User: The target is peptide methionine sulfoxide reductase MsrB: MTEPKQLTEAEWRARLSPEQFHILREKGTERAYTGQYDKHYDAGEYYCAGCGQKLFESDAKYNSGCGWPAFTRPAEGDAVAEHRDVSFGMIRTEVTCSACDGHLGHVFPDGPPDQGGLRYCINSAAIEFVPEDN

The starting binder is an antibody Fv: VH: EVQLVESGGSVVQPGRALRLSCAASGITINDYNMYWVRQAPGKGLEWLGYIRHGSSNTYYADSVKGRFTISRDNSKNTLYLQMNSLRIEDTAVYYCAKDSDVDDEDAPLDIVWGQGTTVTVSS VL: QSVLTQPRSVSGSPGQSVTISCTGTSSYVGYFNQVSWYQQHPGKAPKFMIYDNSKRSSGVPDRFSGSKSGNTASLIISGLQAEDEADYYCSSLGDENLAVFGGGTQLTVL

Co-folded model of the target and the binder:
């Protein structure tokens, strides 16, 4: 079994839809308010669309109004990795899947103060929802 | 001292191609997001696109998508803008720009600009 | 034309304060958006002045300040000086991968 970090670009292109590849492997951003999970609040869990690692849970999802799925925290502390990013004279913190290095989105320090103050702003195309049984 | 010097601007007919260069000194351009910006005569600024540091990933304005290509040659420390299918409305001064250093958390951010190179598209 | 709307021109006298507005939708000038400001003198390249709504870039005098309220970002220039006569552009990264500029504002110092 090939570890996710060992897959080639060609192997990723074969596994992923064009939209998923653009987001996860090319660090793209989906257009605001268009993602499948932007207004999705069903109970369940969110997995990396690239490698299947669990990334977020529905109980951390909230309506931030930003136009992308927003979470207050990852499912596990080591599920995501963070990297500094500077674009257009802005410092942002990129968030990647720790298992496959797939680009997920960004984290910001403007989340709900009573839930840790963080907003994980995540592309719908980078994740896959699995509903809770029952 | 960081310097960016654009070159390659000229007068060309519509439908032709042109490649602009942005030669950098004082930095390694692969370490920074690098931008192209244009300004038509008497008009405002327009972000055209950029190439992400350490990668081949590029993004473009809708006005030039499919016609313009941004690339980088690390051995020459030079950023390029390949402009195909030029139109009269592409007449502008073209600037390259360098984003701030990601590793310098204590310094205020800055963007460094070249002097610009002029492209005129006319028949 | 731009999704960021600026007045075409503003004017002020030396020593006075002027405010240049930049208005957009909540996708471009909303609670989560960071707005930058650029200064451009005639024949020159733009200069990066303000970022993250209110932070000054290196070498920018204290008389330049920025703020954002509702869907409007503002550049405030106090103690107006002759060399402040220039064009000013706001910029933001909205809901896309590429930022946009406002249409620009010509500041005249009378």
């Amino acid at each position: 079994m090939t570890e996710p970090k060992q897959l080639t670009e060609a192997e990723w292109r074969a596994r992923l839809s064009p939209e998923q590849f653009h987001i996860l492997r090319e660090k793209g951003t989906e257009r605001a308010y268009t993602g499948q999970y932007d207004k999705h609040y069903d109970a369940g869990e969110y997995y990396c669309a690239g490698c299947g690692q669990k990334l977020f849970e529905s109980d951390a999802k909230y309506n931030s109004g930003c136009g992308w799925p927003a979470f207050t925290r990852p499912a596990e502390g080591d599920a995501v990795a963070e990297h500094r990013d500077v674009s257009f004279g802005m410092i942002r913190t990129e968030v990647t899947c720790s298992a496959c290095d797939g680009h997920l989105g960004h984290v910001f320090p403007d989340g709900p103060p009573d839930q840790g103050g963080l907003r994980y702003c995540i592309n719908s195309a980078a994740i896959e929802f699995v509903p809770e049984d029952n | 001292e960081v310097q960016l010097v654009e070159s390659g601007g000229s007068v060309v007919q519509p439908g032709r191609a042109l490649r602009l260069s942005c030669a950098a000194s004082g930095i390694t351009i692969n370490d920074y997001n690098m931008y192209w910006v244009r300004q038509a005569p008497g008009k405002g600024l327009e972000w055209l696109g950029y190439i992400r540091h350490g990668s081949s990933n590029t993004y473009y304005a809708d006005s030039v998508k499919g016609r313009f290509t941004i690339s980088r040659d690390n051995s020459k420390n030079t950023l390029y803008l390949q402009m195909n299918s030029l139109r009269i409305e592409d007449t502008a001064v073209y600037y390259c720009a360098k984003d701030s250093d990601v590793d310098d958390e204590d310094a205020p951010l800055d963007i460094v600009w070249g002097q610009g190179t002029t492209v005129t598209v006319s028949s | 034309q731009s999704v960021l709307t600026q007045p075409r021109s503003v004017s002020g006298s030396p020593g006075q304060s002027v405010t240049i507005s930049c208005t957009g939708t909540s996708s471009y000038v909303g609670y989560f958006n960071q707005v930058s400001w650029y200064q451009q003198h005639p024949g020159k390249a733009p200069k990066f002045m303000i970022y993250d709504n209110s932070k000054r870039s290196s070498g920018v005098p204290d008389r330049f300040s920025g703020s954002k309220s509702g869907n409007t970002a503002s550049l405030i220039i106090s103690g107006l000086q002759a060399e402040d006569e220039a064009d000013y552009y706001c910029s933001s990264l909205g809901d896309e991968n590429l930022a946009v500029f406002g249409g620009g504002t010509q500041l005249t110092v009378l």

Where does it sit?

Advisor: Every structure and binding outcome here is computed, with nothing measured. H: and L: mark the binder's heavy and light chains, each numbered sequentially; unprefixed residues are the target's.

The Fv covers the target's R84–R92 stretch, with both chains surrounding the loop residue F88. CDR-H2 also reaches E26 and K27, and CDR-L3 reaches T29, R31 and A32.

User: The first candidate is H:Y35P/L:L93F. What happens?

Advisor: H:Y35 in CDR-H1 rests against F88 and hydrogen-bonds to its backbone, while L:L93 in CDR-L3 touches F88 and M90. The modelled interface deteriorates. The phenylalanine adds R92 to those contacts, but proline touches F88 without the hydrogen bond, a plausible cost.

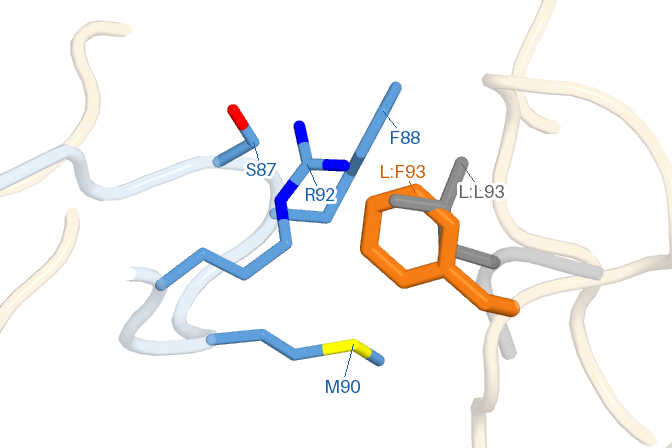
L:L93F beside S87, F88, M90 and R92, with the old side chain gray, the new one orange and target residues blue. Each close-up shows one of several predicted models, with close polar atoms joined by dashes; a bond that most other predictions lack is treated as absent in the text.

User: And H:N57S/H:V102T?

Advisor: H:N57 in CDR-H2 touches E26 and bonds to its backbone; H:V102 in CDR-H3 lies against V86. Predicted affinity is about the same. Serine only grazes E26, while H:T102 keeps V86 and bonds to R84 through its own backbone, so loss and gain may cancel.

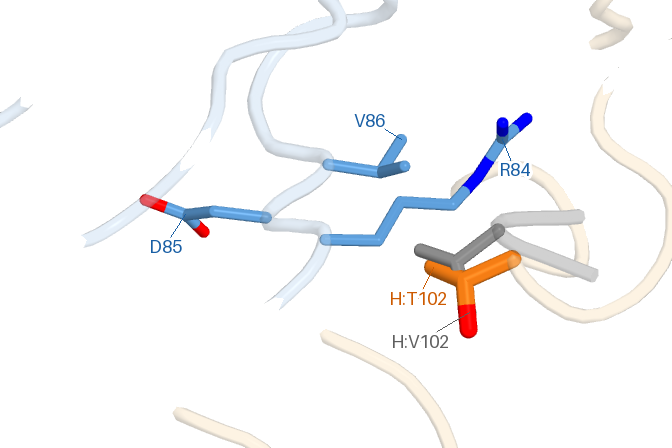
H:V102T beside R84, D85 and V86.

User: What about H:V102E/L:Y51N?

Advisor: H:V102 contacts V86, and the framework residue L:Y51 brushes G89. Predicted affinity is far lower. The complex has no reliable placement, so contacts cannot explain the result. A carboxylate near V86 and D85 might be unwelcome, but that is conjecture.

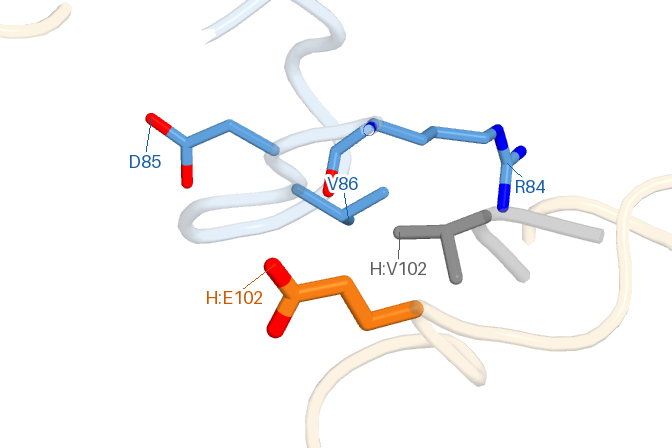
H:V102E with R84, D85 and V86.

User: How does H:Y35W/H:R52K fare?

Advisor: H:Y35 bonds to the F88 backbone, and H:R52 in CDR-H2 lies along K27 and forms a salt bridge with D85. Here the modelled interface deteriorates. Tryptophan still touches F88 and lysine K27, but the hydrogen bond and salt bridge disappear. Keeping a ring and a positive charge seems insufficient without the original geometry.

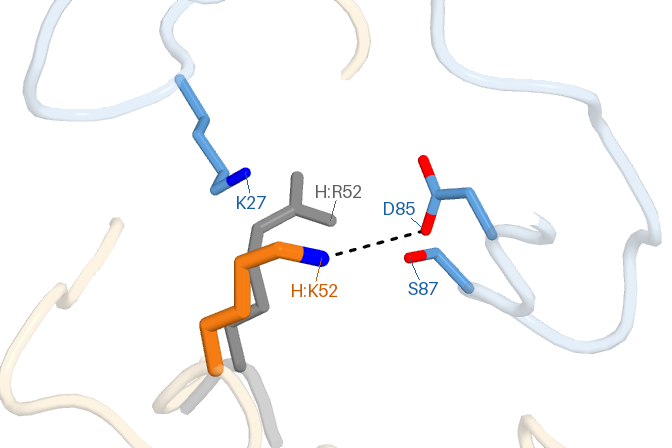
H:R52K near K27, D85 and S87.

User: Next is H:N57Y/H:V102S.

Advisor: These replace the residues meeting E26 and V86, respectively. Predicted affinity hardly moves. Tyrosine trades E26 for H22, while H:S102 stays against V86, bonds to its backbone and gains a backbone bond to R84. Both positions appear to allow some variety.

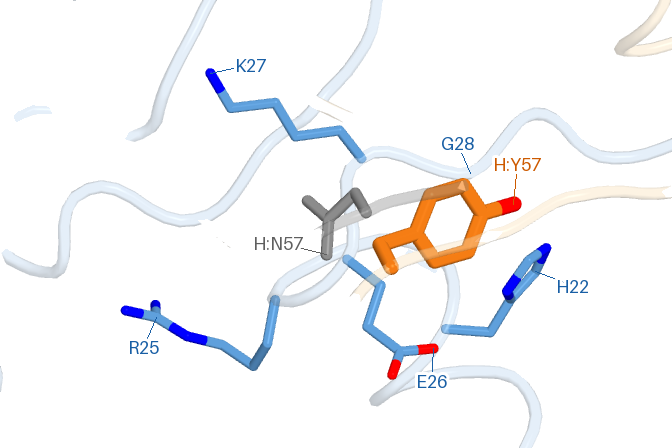
H:N57Y with H22, R25, E26, K27 and G28.

User: What does H:Y35V/L:E96D do?

Advisor: H:Y35 holds the F88 backbone, and L:E96 in CDR-L3 forms a salt bridge with R31. Predicted affinity is lower. Valine touches F88 but cannot supply the hydrogen bond, and the shorter aspartate loses R31, only skimming W68. Either loss could be responsible.

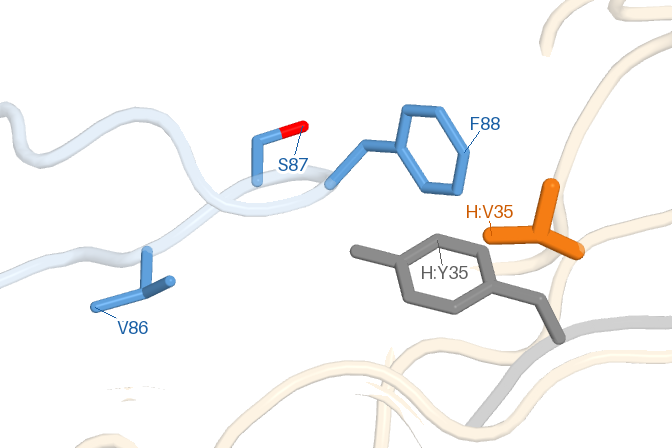
H:Y35V beside V86, S87 and F88.

User: And H:Y59G/H:D99E?

Advisor: H:Y59 in CDR-H2 bonds to the E26 backbone. H:D99 in CDR-H3 touches V86 and S87 and bonds to the backbone of F88 and G89. The modelled interface holds about level. Glycine makes no lasting contact, while glutamate retains the aspartate's interactions and also leans on F88. The E26 bond may be dispensable, or its loss offset.

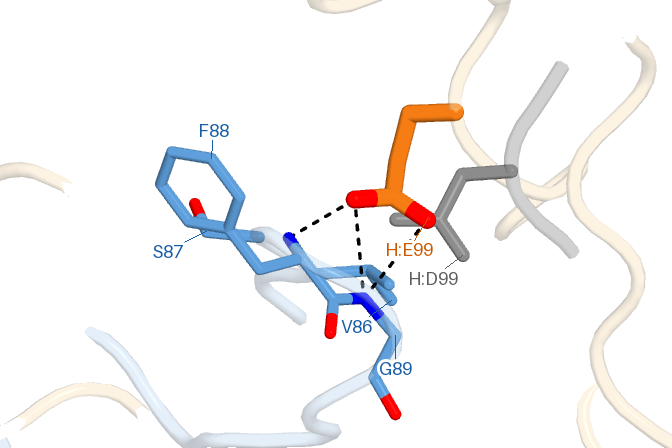
H:D99E along V86, S87, F88 and G89.

User: What about L:L93V/L:A99F?

Advisor: Both CDR-L3 residues touch F88, and L:L93 also meets M90. The modelled interface deteriorates with this pair. Valine keeps only M90, and phenylalanine reaches S87 and F88, while H:Y50 loses F88 and L:N97 loses T29. The bulky ring may push its neighbours out of position.

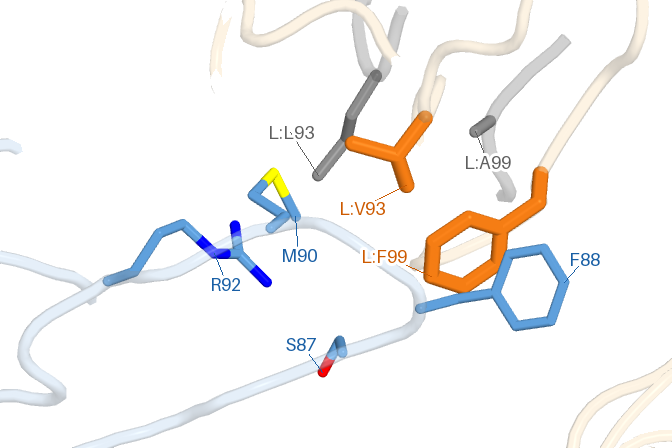
L:L93V and L:A99F around S87, F88, M90 and R92.

User: How about H:N33H/L:L93P?

Advisor: H:N33 in CDR-H1 bonds to the V86 backbone, and L:L93 touches F88 and M90. The modelled interface improves, making this candidate the running best, with both replacements carried forward. Histidine keeps the bond and adds contact with S87. Proline retains M90, H:I111 shifts from G89 to F88, and L:Y31 gains a bond to the A32 backbone. Histidine's broader surface or a stiffer CDR-L3 could each help; their effects are not separated.

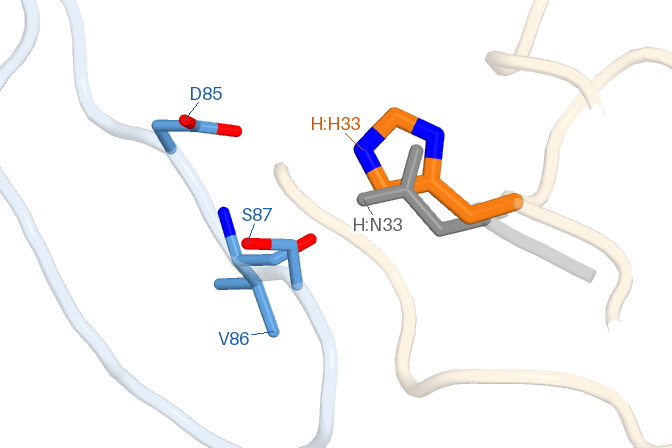
H:N33H beside D85, V86 and S87.

User: On that background, what does H:I111V/L:D52N do?

Advisor: H:I111 in CDR-H3 now touches F88, while L:D52 in CDR-L2 lightly meets G89, M90 and I91. Predicted affinity is lower than for the running best. Asparagine gains a bond to the I91 backbone, but valine loses F88, and L:Y31 leaves A32 and W68. Looser enclosure of F88 may outweigh the new bond.

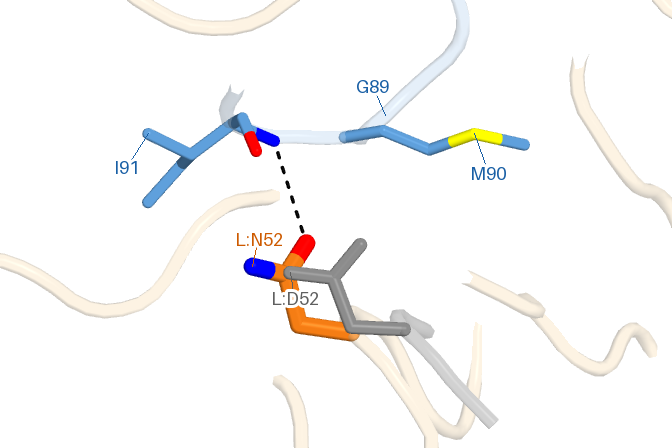
L:D52N near G89, M90 and I91.

User: And L:Y31F/L:L98D?

Advisor: L:Y31 in CDR-L1 touches A32 and W68 and bonds to the A32 backbone; L:L98 in CDR-L3 lies against F88. The modelled interface deteriorates sharply. Phenylalanine keeps only W68, aspartate has no stable contact, and H:Y50 loses F88. Putting a charge beside the F88 ring is a likely penalty, though it is not isolated.

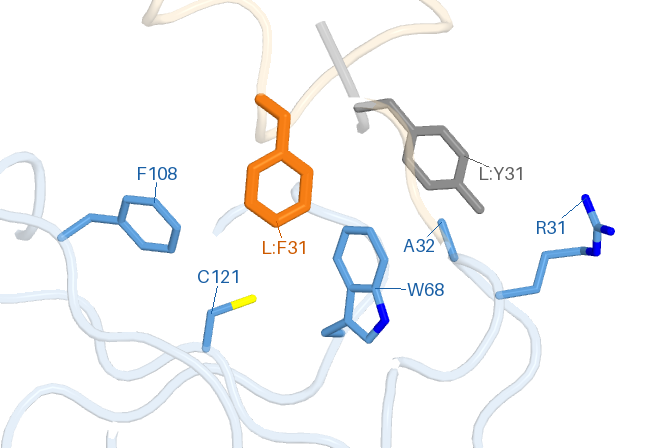
L:Y31F with R31, A32, W68, F108 and C121.

User: What happens with H:I111L/L:S36Y?

Advisor: H:I111 contacts F88, and L:S36 in CDR-L1 just brushes F88 and G89. Predicted affinity is much lower. Tyrosine reaches M90, but leucine only grazes F88 and G89, and H:L109 loses V86. Isoleucine's shape may matter, or the tyrosine may crowd the target loop.

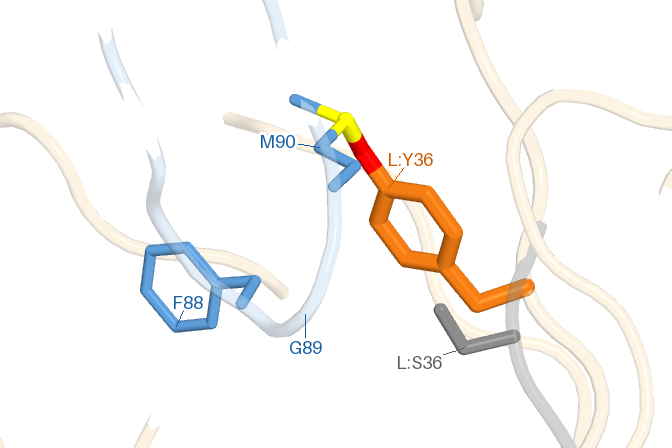
L:S36Y beside F88, G89 and M90.

User: Next is H:Y59K/L:P93A.

Advisor: H:Y59 bonds to the E26 backbone, and L:P93 touches M90. There is a large deterioration in the modelled interface. Alanine keeps M90, but H:I111 loses F88 and L:Y31 loses A32. Lysine gives up the bond and sits at the edge of K27. Since glycine was tolerated at H:59 in another pairing, charge repulsion or the loss of proline's rigidity seems likelier than the missing bond alone.

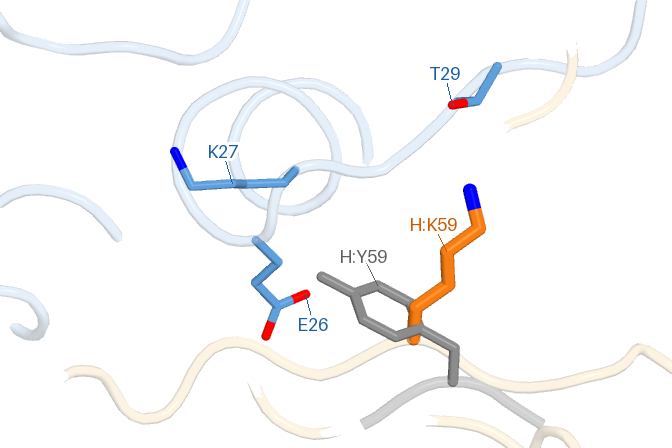
H:Y59K near E26, K27 and T29.

User: How does H:Y35H/H:E105I fare?

Advisor: H:Y35 bonds to the F88 backbone, and H:E105 in CDR-H3 lies against R84. Predicted affinity ends up far lower. Both contacts persist, but histidine lacks the hydrogen bond and isoleucine cannot complement the arginine's charge. H:H33 also loses S87 and H:Y50 loses F88, suggesting a wider disturbance.

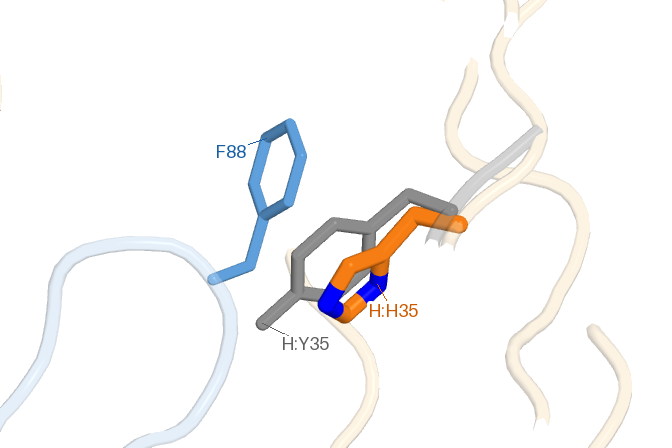
H:Y35H beside F88, with the old binder laid onto the new pose.

User: And H:Y50F/H:R52K?

Advisor: In CDR-H2, H:Y50 touches F88, while H:R52 meets K27 and pairs with D85. This gives lower predicted affinity. Phenylalanine keeps F88, but lysine merely skims E26 and K27. The D85 salt bridge is absent in both candidates carrying H:R52K, making its loss the leading suspect.

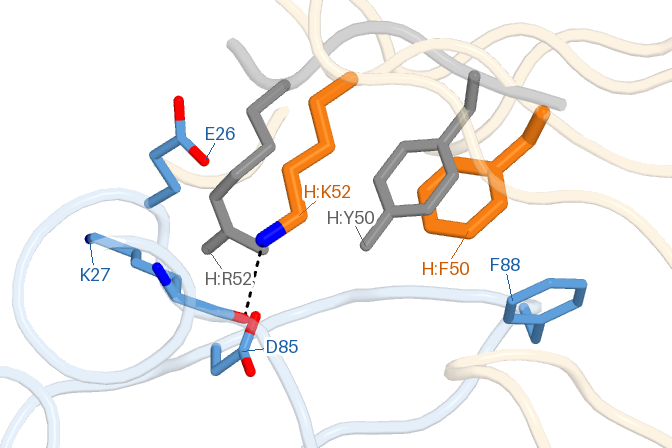
H:R52K and H:Y50F with E26, K27, D85 and F88.

User: What about H:V102A/L:Y31V?

Advisor: H:V102 now bonds to R84 through its backbone, and L:Y31 touches W68 and bonds to the A32 backbone. Predicted affinity is higher, and this candidate becomes the running best. Alanine rests against V86, while valine only brushes C66, D110 and R119. L:D95 loses its salt bridge with R31 but bonds to the A32 backbone, and H:N57 gains a bond to the E26 backbone. Smaller side chains may let neighbouring loops settle, though the contacts do not clearly explain the gain.

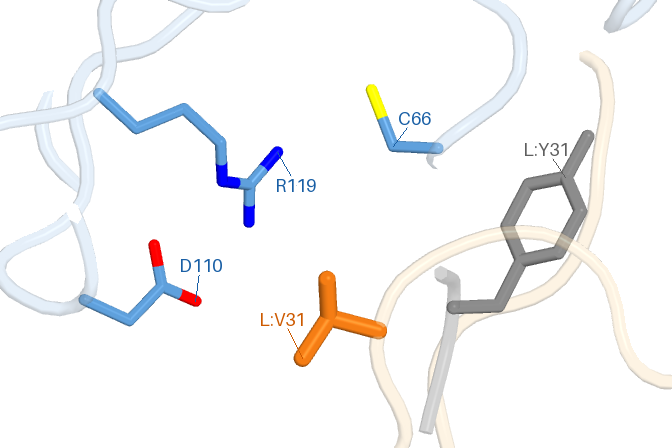
L:Y31V near C66, D110 and R119, with the old binder laid onto the new pose.

User: Which design is best overall?

Advisor: That last candidate, which carries H:N33H/H:V102A/L:Y31V/L:L93P. Its predicted affinity is far higher than the starting design's, and its interface is modelled with confidence.

Its sequence is: VH: EVQLVESGGSVVQPGRALRLSCAASGITINDYHMYWVRQAPGKGLEWLGYIRHGSSNTYYADSVKGRFTISRDNSKNTLYLQMNSLRIEDTAVYYCAKDSDADDEDAPLDIVWGQGTTVTVSS VL: QSVLTQPRSVSGSPGQSVTISCTGTSSYVGVFNQVSWYQQHPGKAPKFMIYDNSKRSSGVPDRFSGSKSGNTASLIISGLQAEDEADYYCSSPGDENLAVFGGGTQLTVL

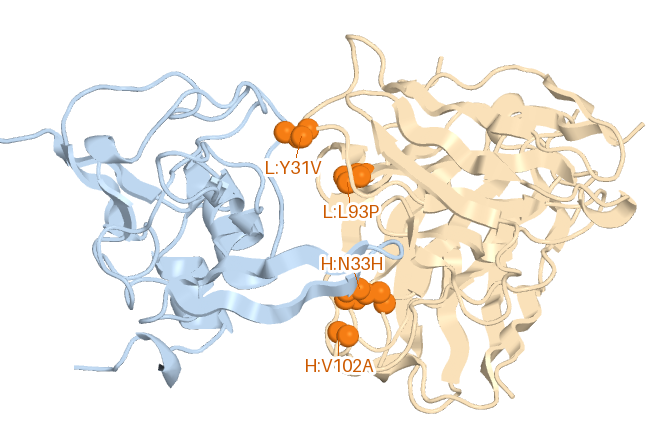
The whole final complex, with the target pale blue, the binder pale orange and side chains that differ from the start as orange spheres.

User: What does this target want from a binder?

Advisor: The predictions favor a snug, largely nonpolar pocket for F88, lined by H:Y35, H:W47, H:Y50, H:I111, L:L98 and L:A99. They also favor polar groups that meet the nearby backbone: tyrosine at H:35, histidine at H:33 and an acid at H:99. Every candidate replacing H:Y35 loses its hydrogen bond and has lower predicted affinity.

Around that core, they favor arginine at H:52 for D85, glutamate at L:96 for R31 and at H:105 beside R84, and L:N97 bonding to T29. Proline at L:93 against M90 and smaller side chains at H:102 and L:31 belong to the best combination, while H:57 appears tolerant.

They argue against charge or extra bulk around F88, reshaping H:I111, lysine at H:52 or H:59, and glutamate at H:102. Because all replacements come in pairs, these preferences for single positions remain inferences.